Substitutions in an antibody Fv against an XRE family regulator

The target was an XRE family transcriptional regulator from Cyanophyceae, possibly a single domain of it: MFLTATRMDMKELREKAGLSAEEAAFKLGVAHSTIRNWESGKTEPSLGVTKISELLRLYQCTFEQLEEAVRETRTKIH

The starting heavy-chain and light-chain variable domains were: VH: QVQLVQSGAEVVKPGASVKVSCKASGYTFTNYNIHWVRQAPGQGLEWIGSIFPPLAYANYAQKFQGRATLTVDTSISTAYMELSRLRSDDTAVYYCTRSDLWVGYYMDVWGKGTTVTVSS VL: DIVMTQTPLSLSVTPGQPASISCKSSQSLGEGYTYTFLSWYLQKPGQSPQSLIYKVSNRASGVPDRFSGSGSGTDFTLKISRVEAEDVGVYYCGQFRNLPFTFGSGTKVEIK

Folding the sequences together gives this model.
Amino acid sequence: MFLTATRMDMKELREKAGLSAEEAAFKLGVAHSTIRNWESGKTEPSLGVTKISELLRLYQCTFEQLEEAVRETRTKIH
Amino acid sequence: QVQLVQSGAEVVKPGASVKVSCKASGYTFTNYNIHWVRQAPGQGLEWIGSIFPPLAYANYAQKFQGRATLTVDTSISTAYMELSRLRSDDTAVYYCTRSDLWVGYYMDVWGKGTTVTVSS
Amino acid sequence: DIVMTQTPLSLSVTPGQPASISCKSSQSLGEGYTYTFLSWYLQKPGQSPQSLIYKVSNRASGVPDRFSGSGSGTDFTLKISRVEAEDVGVYYCGQFRNLPFTFGSGTKVEIK
Repeated sequence: MFLTATRMDMKELREKAGLSAEEAAFKLGVAHSTIRNWESGKTEPSLGVTKISELLRLYQCTFEQLEEAVRETRTKIH
Repeated sequence: QVQLVQSGAEVVKPGASVKVSCKASGYTFTNYNIHWVRQAPGQGLEWIGSIFPPLAYANYAQKFQGRATLTVDTSISTAYMELSRLRSDDTAVYYCTRSDLWVGYYMDVWGKGTTVTVSS
Repeated sequence: DIVMTQTPLSLSVTPGQPASISCKSSQSLGEGYTYTFLSWYLQKPGQSPQSLIYKVSNRASGVPDRFSGSGSGTDFTLKISRVEAEDVGVYYCGQFRNLPFTFGSGTKVEIK
């Protein structure tokens, strides 16, 4: 149960919501490269509280799931 | 056994609203999305929208934006779809179905459907 | 919106013979994504849809191995190696790559 939840990385989290990187960037009001940097592990989301709320709604995830996805992305890269 | 049990058939007039329920059992309700899919008589499948139960975040197909409202009551493991300003071409069977949030992401369990008939 | 086109629209099969159903998407389902979110469903007469295949080629729980899926990009195929009487119904492909999620128009499979 927890193992299933911890295997999703940032890219998979976006994909399960049915969003391309371009769509996510447009809807969040961030650069296309920002999404790709999150998904490559170069950066993590560092947005204001209201923008994080928009991200959670858009990706249909909890904050805990987003945090786990950030960690999983960095684990897969290293 | 995993089940999605839907409310009974509805006959409504044009312009009215309908609210269909979908009660889940046999699994942890908050681990899966709920989708609503409809099928007009003799037609294929049309996705209406989905809802993420933990925080009640919903997405809708553009066609239903503003007319469909998806909600959940996690205390009774139940999802709801309300469709307003009904027209005759909304006559259909309405299904709830769940999707895996992680690896499989497909509609693995379906309700039996709720027939909604819009007649003048 | 991604348009899903199925062929044939209907198929009449002698029991024990193979069947093949094509599903084509209006844009690549796999390009730029980790997985290709293409699924197959069967709706038997008078029933709700049931899952057969997910992510192109993975059988859902309880689905017999006579069902197989293949394909990539825009072209996908469902094969039934030996059709049985219980396989009668309408088969749908569905894509879950992009909102709105969309389905093919269906392929009706009948027994001759």

Residues are numbered sequentially along each chain, not by an antibody convention. The site had two parts. The light chain met the target's helical Lys11, Glu12 and Glu15 and the following loop, Gly18 to Ser20. Heavy-chain CDR-H2 met the target's helical Leu56 and Arg57 and the loop from Gln60 to Thr62, while CDR-H3 reached Met8, Lys16 and Gln65.

All structures and binding outcomes here were computed, and none was measured. Each mutant was compared with the parent sequence, meaning the best design up to that point.

Heavy-chain F52Y came out far behind in the prediction. Phe52 in CDR-H2 had packed against the target's Gln60, Cys61 and Thr62, whereas the mutant could not be placed reliably. Tyrosine adds only a hydroxyl, so the ring tip may have lacked room or a polar partner.

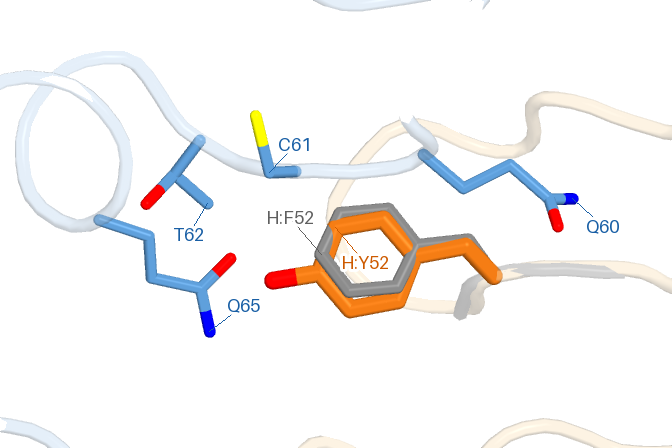
Heavy-chain F52Y by target Gln60, Cys61 and Thr62, with the old side chain gray, the new one orange and target residues blue. Only one of the repeated predictions is pictured each time, with dashes for its possible hydrogen bonds; the description keeps to bonds found in a majority of the models.

Heavy-chain V103T with light-chain R97Y and N98W also fell far behind, with no dependable binding geometry. Val103 in CDR-H3 had made no steady contact, and in CDR-L3, Arg97 and Asn98 had only grazed the target around Gly18. Two large rings might have crowded that edge, but no single substitution could be blamed.

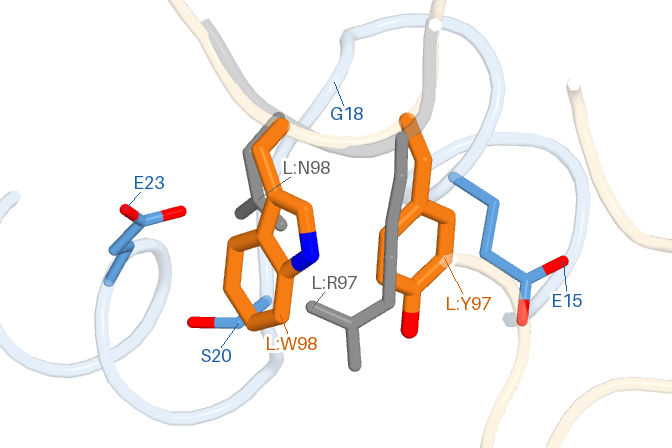
Light-chain R97Y and N98W near target Glu15, Gly18, Ser20 and Glu23.

Heavy-chain F52S came out behind in the prediction, and its placement was uncertain. Serine is too small to cover the target's Gln60 to Thr62 as phenylalanine had. Together with the tyrosine result, this suggested a need for a nonpolar ring.

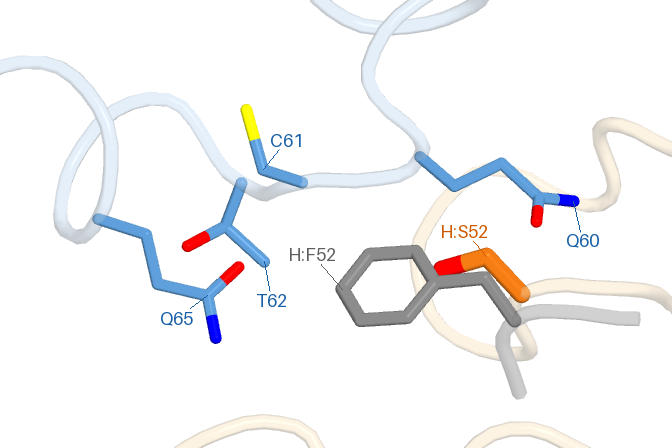
Heavy-chain F52S beside target Gln60, Cys61 and Thr62.

The prediction put light-chain Y33P, F37G and F96L far behind. In CDR-L1, Tyr33 and Phe37 had packed on the target's Glu15, and Tyr33 had hydrogen-bonded to the backbone of Leu19 and Ser20. Phe96 in CDR-L3 had made only glancing contact. No reliable complex emerged, perhaps because three rings went at once and proline and glycine altered the loop.

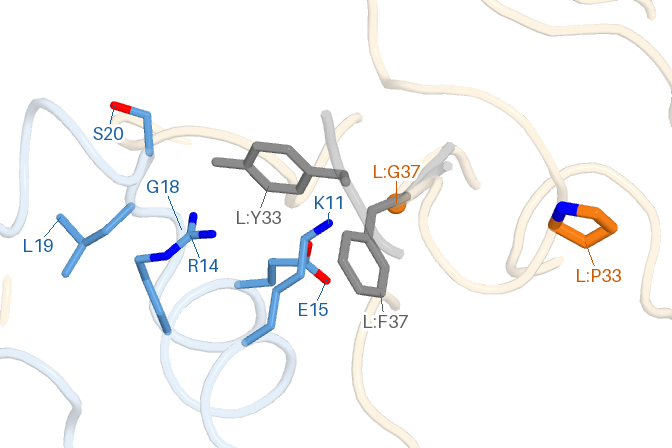
Light-chain Y33P and F37G near target Glu15, Leu19 and Ser20.

Light-chain Y33W finished about level with the parent sequence and was not kept. Tryptophan lost tyrosine's hydrogen bonds to the target backbone but packed on Glu15, Leu19 and Ser20. The broader ring plausibly made up the difference.

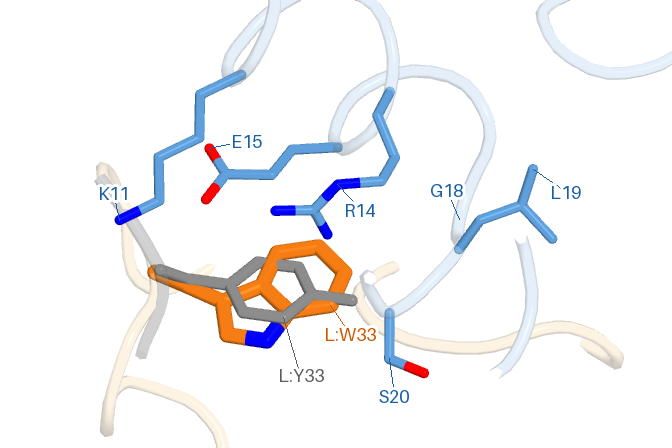
Light-chain Y33W beside target Glu15, Leu19 and Ser20.

Light-chain G32D came out ahead in the prediction and became the parent sequence. Both glycine and aspartate at this CDR-L1 position made a backbone hydrogen bond to the target's Lys11, so the contacts did not explain the gain. A negative charge near the lysine, or a less flexible loop, might have helped.

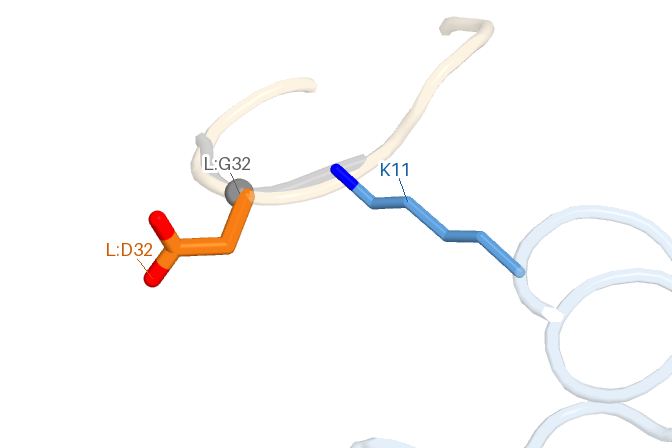
Light-chain G32D beside target Lys11.

A mutant combining heavy-chain S50N and Y57F with light-chain Y33M landed far behind and had no trustworthy pose. In CDR-H2, Ser50 had just brushed the target's Gln60, while Tyr57 had packed on Leu56, Arg57 and Gln60. Light-chain Tyr33 had held the region from Glu15 to Ser20. With both parts of the interface altered, this mutant alone could not locate the cause.

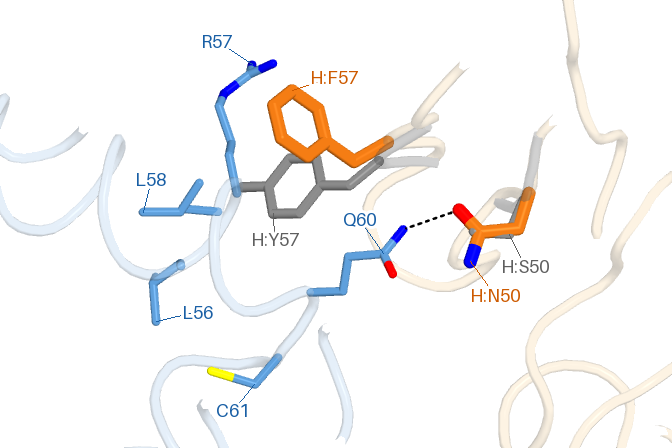
Heavy-chain S50N and Y57F near target Leu56, Arg57 and Gln60.

Light-chain T34S came out far behind in the prediction. Thr34 in CDR-L1 had packed on the target's Glu12 and hydrogen-bonded to Glu15 through both backbone and side chain. Serine retains the hydroxyl, yet the mutant found no convincing fit. Threonine's methyl group probably supplied packing and helped orient that hydroxyl.

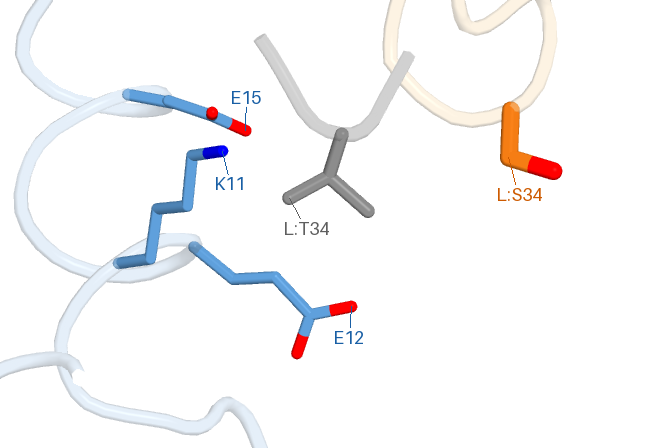
Light-chain T34S beside target Glu12 and Glu15.

On its own, light-chain Y33M fell far behind, with no well-defined complex. Flexible methionine offers neither the flat face that tyrosine and tryptophan had laid against the target's Glu15 and Ser20, nor tyrosine's hydroxyl. This substitution was enough to account for the earlier triple mutant's result.

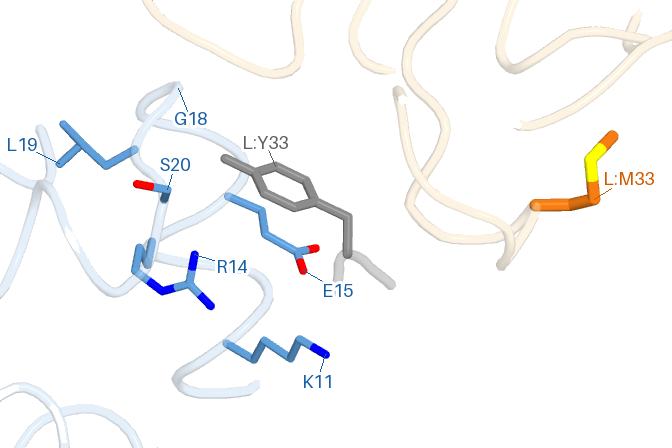
Light-chain Y33M near target Glu15, Leu19 and Ser20.

Heavy-chain S50N, Y57F and V103Q together came out ahead in the prediction, and all three entered the parent sequence. Asn50 gained a hydrogen bond to the target's Gln60, while heavy-chain Asn59 lost its own. Phe57 preserved tyrosine's packing and backbone hydrogen bond to Gln60, suggesting that the hydroxyl was dispensable. Gln103, like the valine before it, only skimmed the target's Thr6. A better-placed amide at Gln60 was a possible explanation, but no substitution was tested alone.

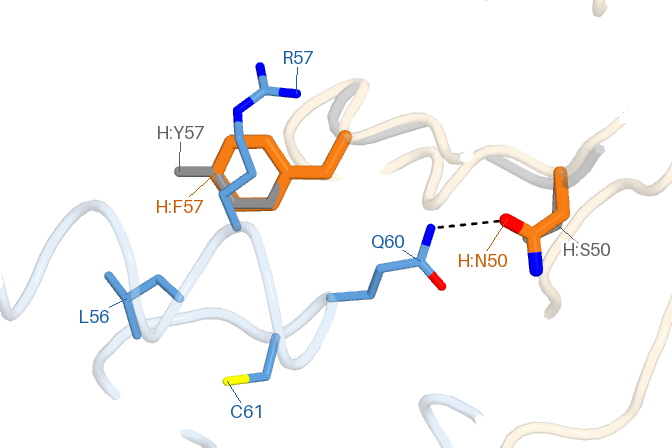
Heavy-chain S50N and Y57F beside target Leu56, Arg57 and Gln60.

Light-chain D32E, Y33I and L99D dropped far behind, and the binding mode became uncertain. Asp32 had bonded through its backbone to the target's Lys11, and Tyr33 had packed on Glu15 and Ser20. Leu99 in CDR-L3 had packed on the target's Gly18 and shared a backbone hydrogen bond with it. Losing the ring at 33 and putting a charge against Gly18 were both plausible costs.

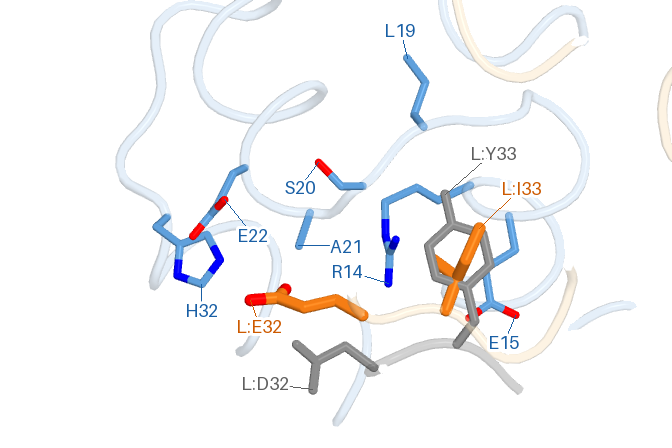
Light-chain D32E and Y33I near target Arg14, Glu15, Leu19 and Ser20.

The prediction placed light-chain Y35K, N98T and L99I far behind, without a credible docked structure. Tyr35 in CDR-L1 had both packed on and hydrogen-bonded to the target's Glu12, Asn98 had been peripheral, and Leu99 had covered Gly18. Lysine might seem a natural partner for glutamate, but it cannot reproduce a ring's packing. Its share of the loss remained unknown.

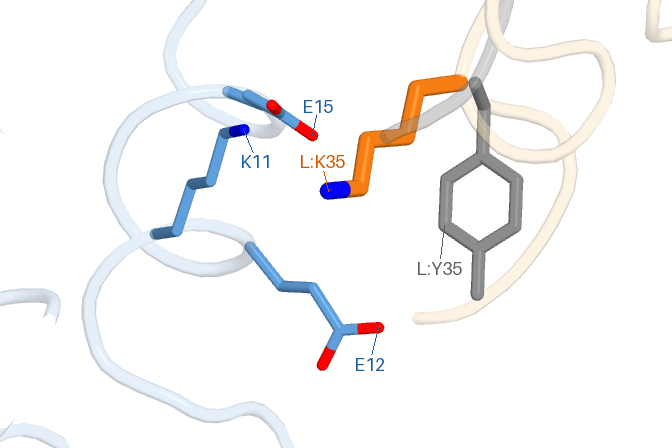
Light-chain Y35K near target Lys11, Glu12 and Glu15.

Light-chain Y33M, made in the current parent sequence, again came out far behind. Tyrosine's contacts with the target's Glu15, Leu19 and Ser20 gave way to an unresolved pose. The heavy-chain substitutions evidently did not compensate for the missing ring.

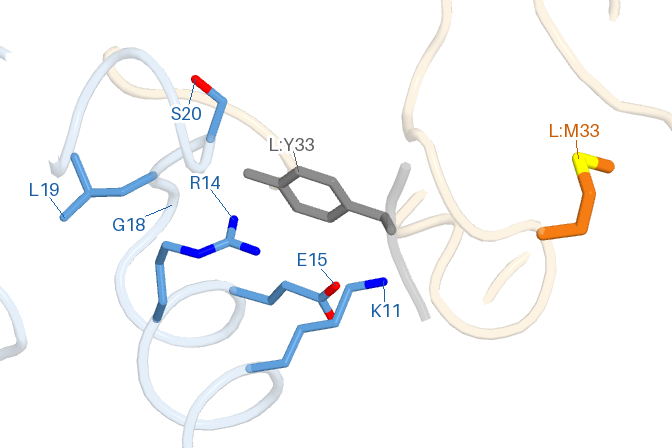
Light-chain Y33M beside target Glu15, Leu19 and Ser20.

Heavy-chain P54S trailed far behind in the prediction and could not be positioned with confidence. Pro54 had scarcely met the target's Thr62, so direct contact explained little. Proline restricts the backbone, and it may have shaped CDR-H2 so that Phe52 and Leu55 could pack.

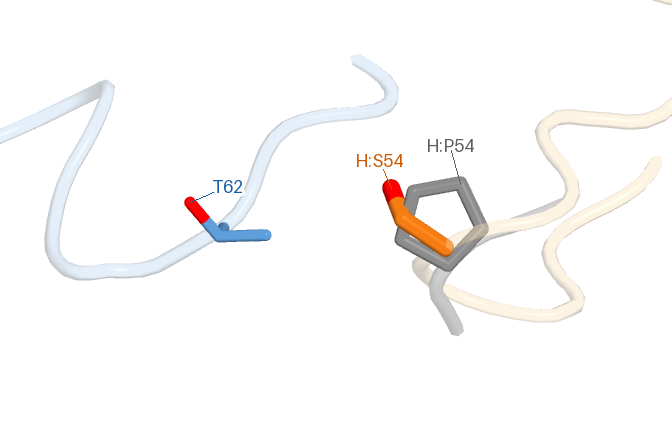
Heavy-chain P54S near target Thr62.

Light-chain L99I ran about even with the parent sequence and was not adopted. Isoleucine kept the backbone hydrogen bond to the target's Gly18 but lost leucine's packing there, and a hydrogen bond from heavy-chain Asn33 to Gln60 also disappeared. This tolerance pointed toward Y35K, N98T or the combination as the source of the earlier loss.

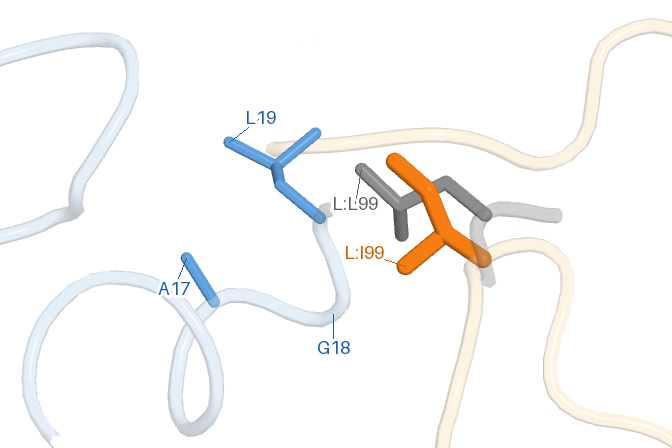
Light-chain L99I beside target Ala17, Gly18 and Leu19.

Heavy-chain L55G with light-chain L99Y and F101E came out far behind, leaving no reliable model of the complex. Leu55 had packed on the target's Thr62, and the CDR-L3 residues Leu99 and Phe101 on Gly18. Removing a side chain at one patch while adding bulk and charge at the other probably disturbed the packing, though the effects could not be separated.

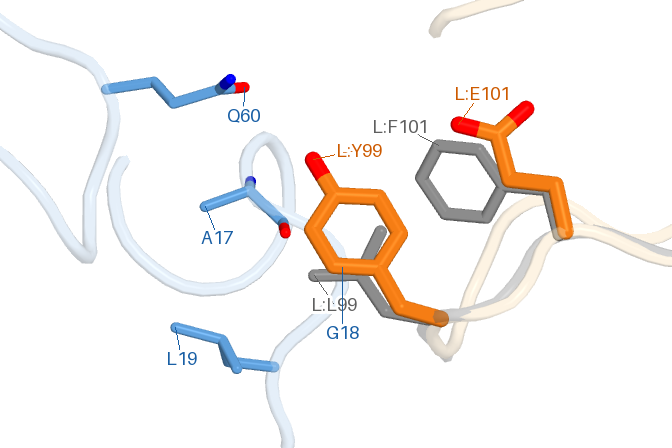
Light-chain L99Y and F101E near target Ala17, Gly18 and Gln60.

Heavy-chain N59H moved ahead in the prediction and was kept. By then Asn59 in CDR-H2 had only faint contact with the target's Gln60. Histidine packed on Gln60 and hydrogen-bonded to the backbone of Leu58, so its combination of a flat ring and polar nitrogens likely produced the gain.

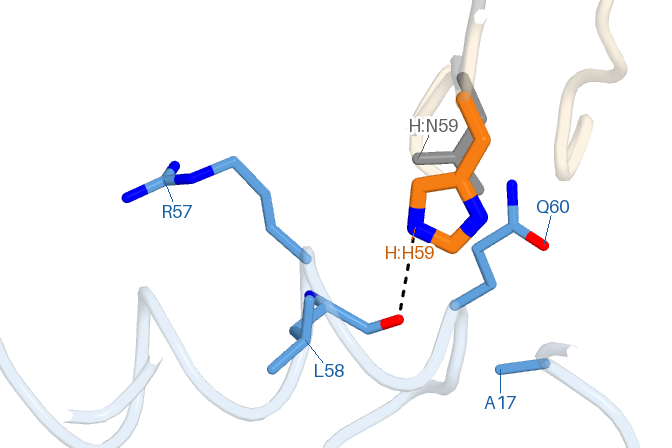
Heavy-chain N59H beside target Leu58 and Gln60.

This mutant was the best overall, far ahead of the starting design in the prediction and with a confidently modelled interface. It carried heavy-chain S50N, Y57F, N59H and V103Q, and light-chain G32D.

Its sequence was: VH: QVQLVQSGAEVVKPGASVKVSCKASGYTFTNYNIHWVRQAPGQGLEWIGNIFPPLAFAHYAQKFQGRATLTVDTSISTAYMELSRLRSDDTAVYYCTRSDLWQGYYMDVWGKGTTVTVSS VL: DIVMTQTPLSLSVTPGQPASISCKSSQSLGEDYTYTFLSWYLQKPGQSPQSLIYKVSNRASGVPDRFSGSGSGTDFTLKISRVEAEDVGVYYCGQFRNLPFTFGSGTKVEIK

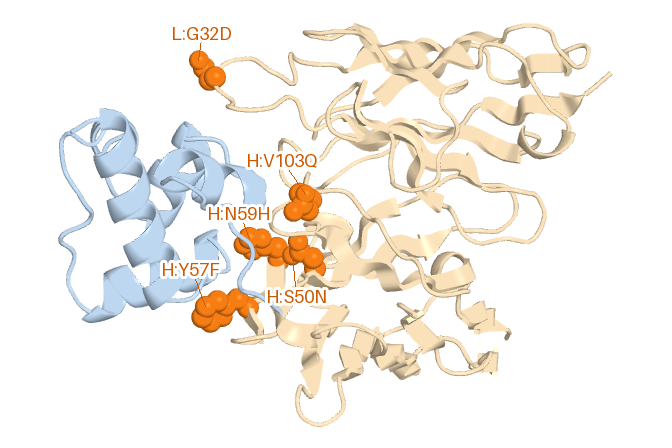
The final complex, with the target pale blue, the binder pale orange and side chains that differ from the start as orange spheres.

Around the target's Gln60, the predictions favored hydrogen-bonding side chains, heavy-chain Asn33, Asn50 and His59, alongside nonpolar packing from Phe52, Leu55 and Phe57. Heavy-chain Trp102 ended on the target's Phe2 and Thr6, and Tyr105 on Lys16, but neither position was varied.

Along the target's Lys11 to Ser20, the predictions favored light-chain aspartate at 32, tyrosine or tryptophan at 33, threonine at 34, and leucine or isoleucine at 99. Light-chain Tyr35, Phe37 and Phe101 also carried contacts, although they were only replaced in combinations. The predictions argued against a nonaromatic residue at light-chain 33, trimming light-chain Thr34 to serine, putting tyrosine or serine at heavy-chain 52, and exchanging heavy-chain Pro54 for serine.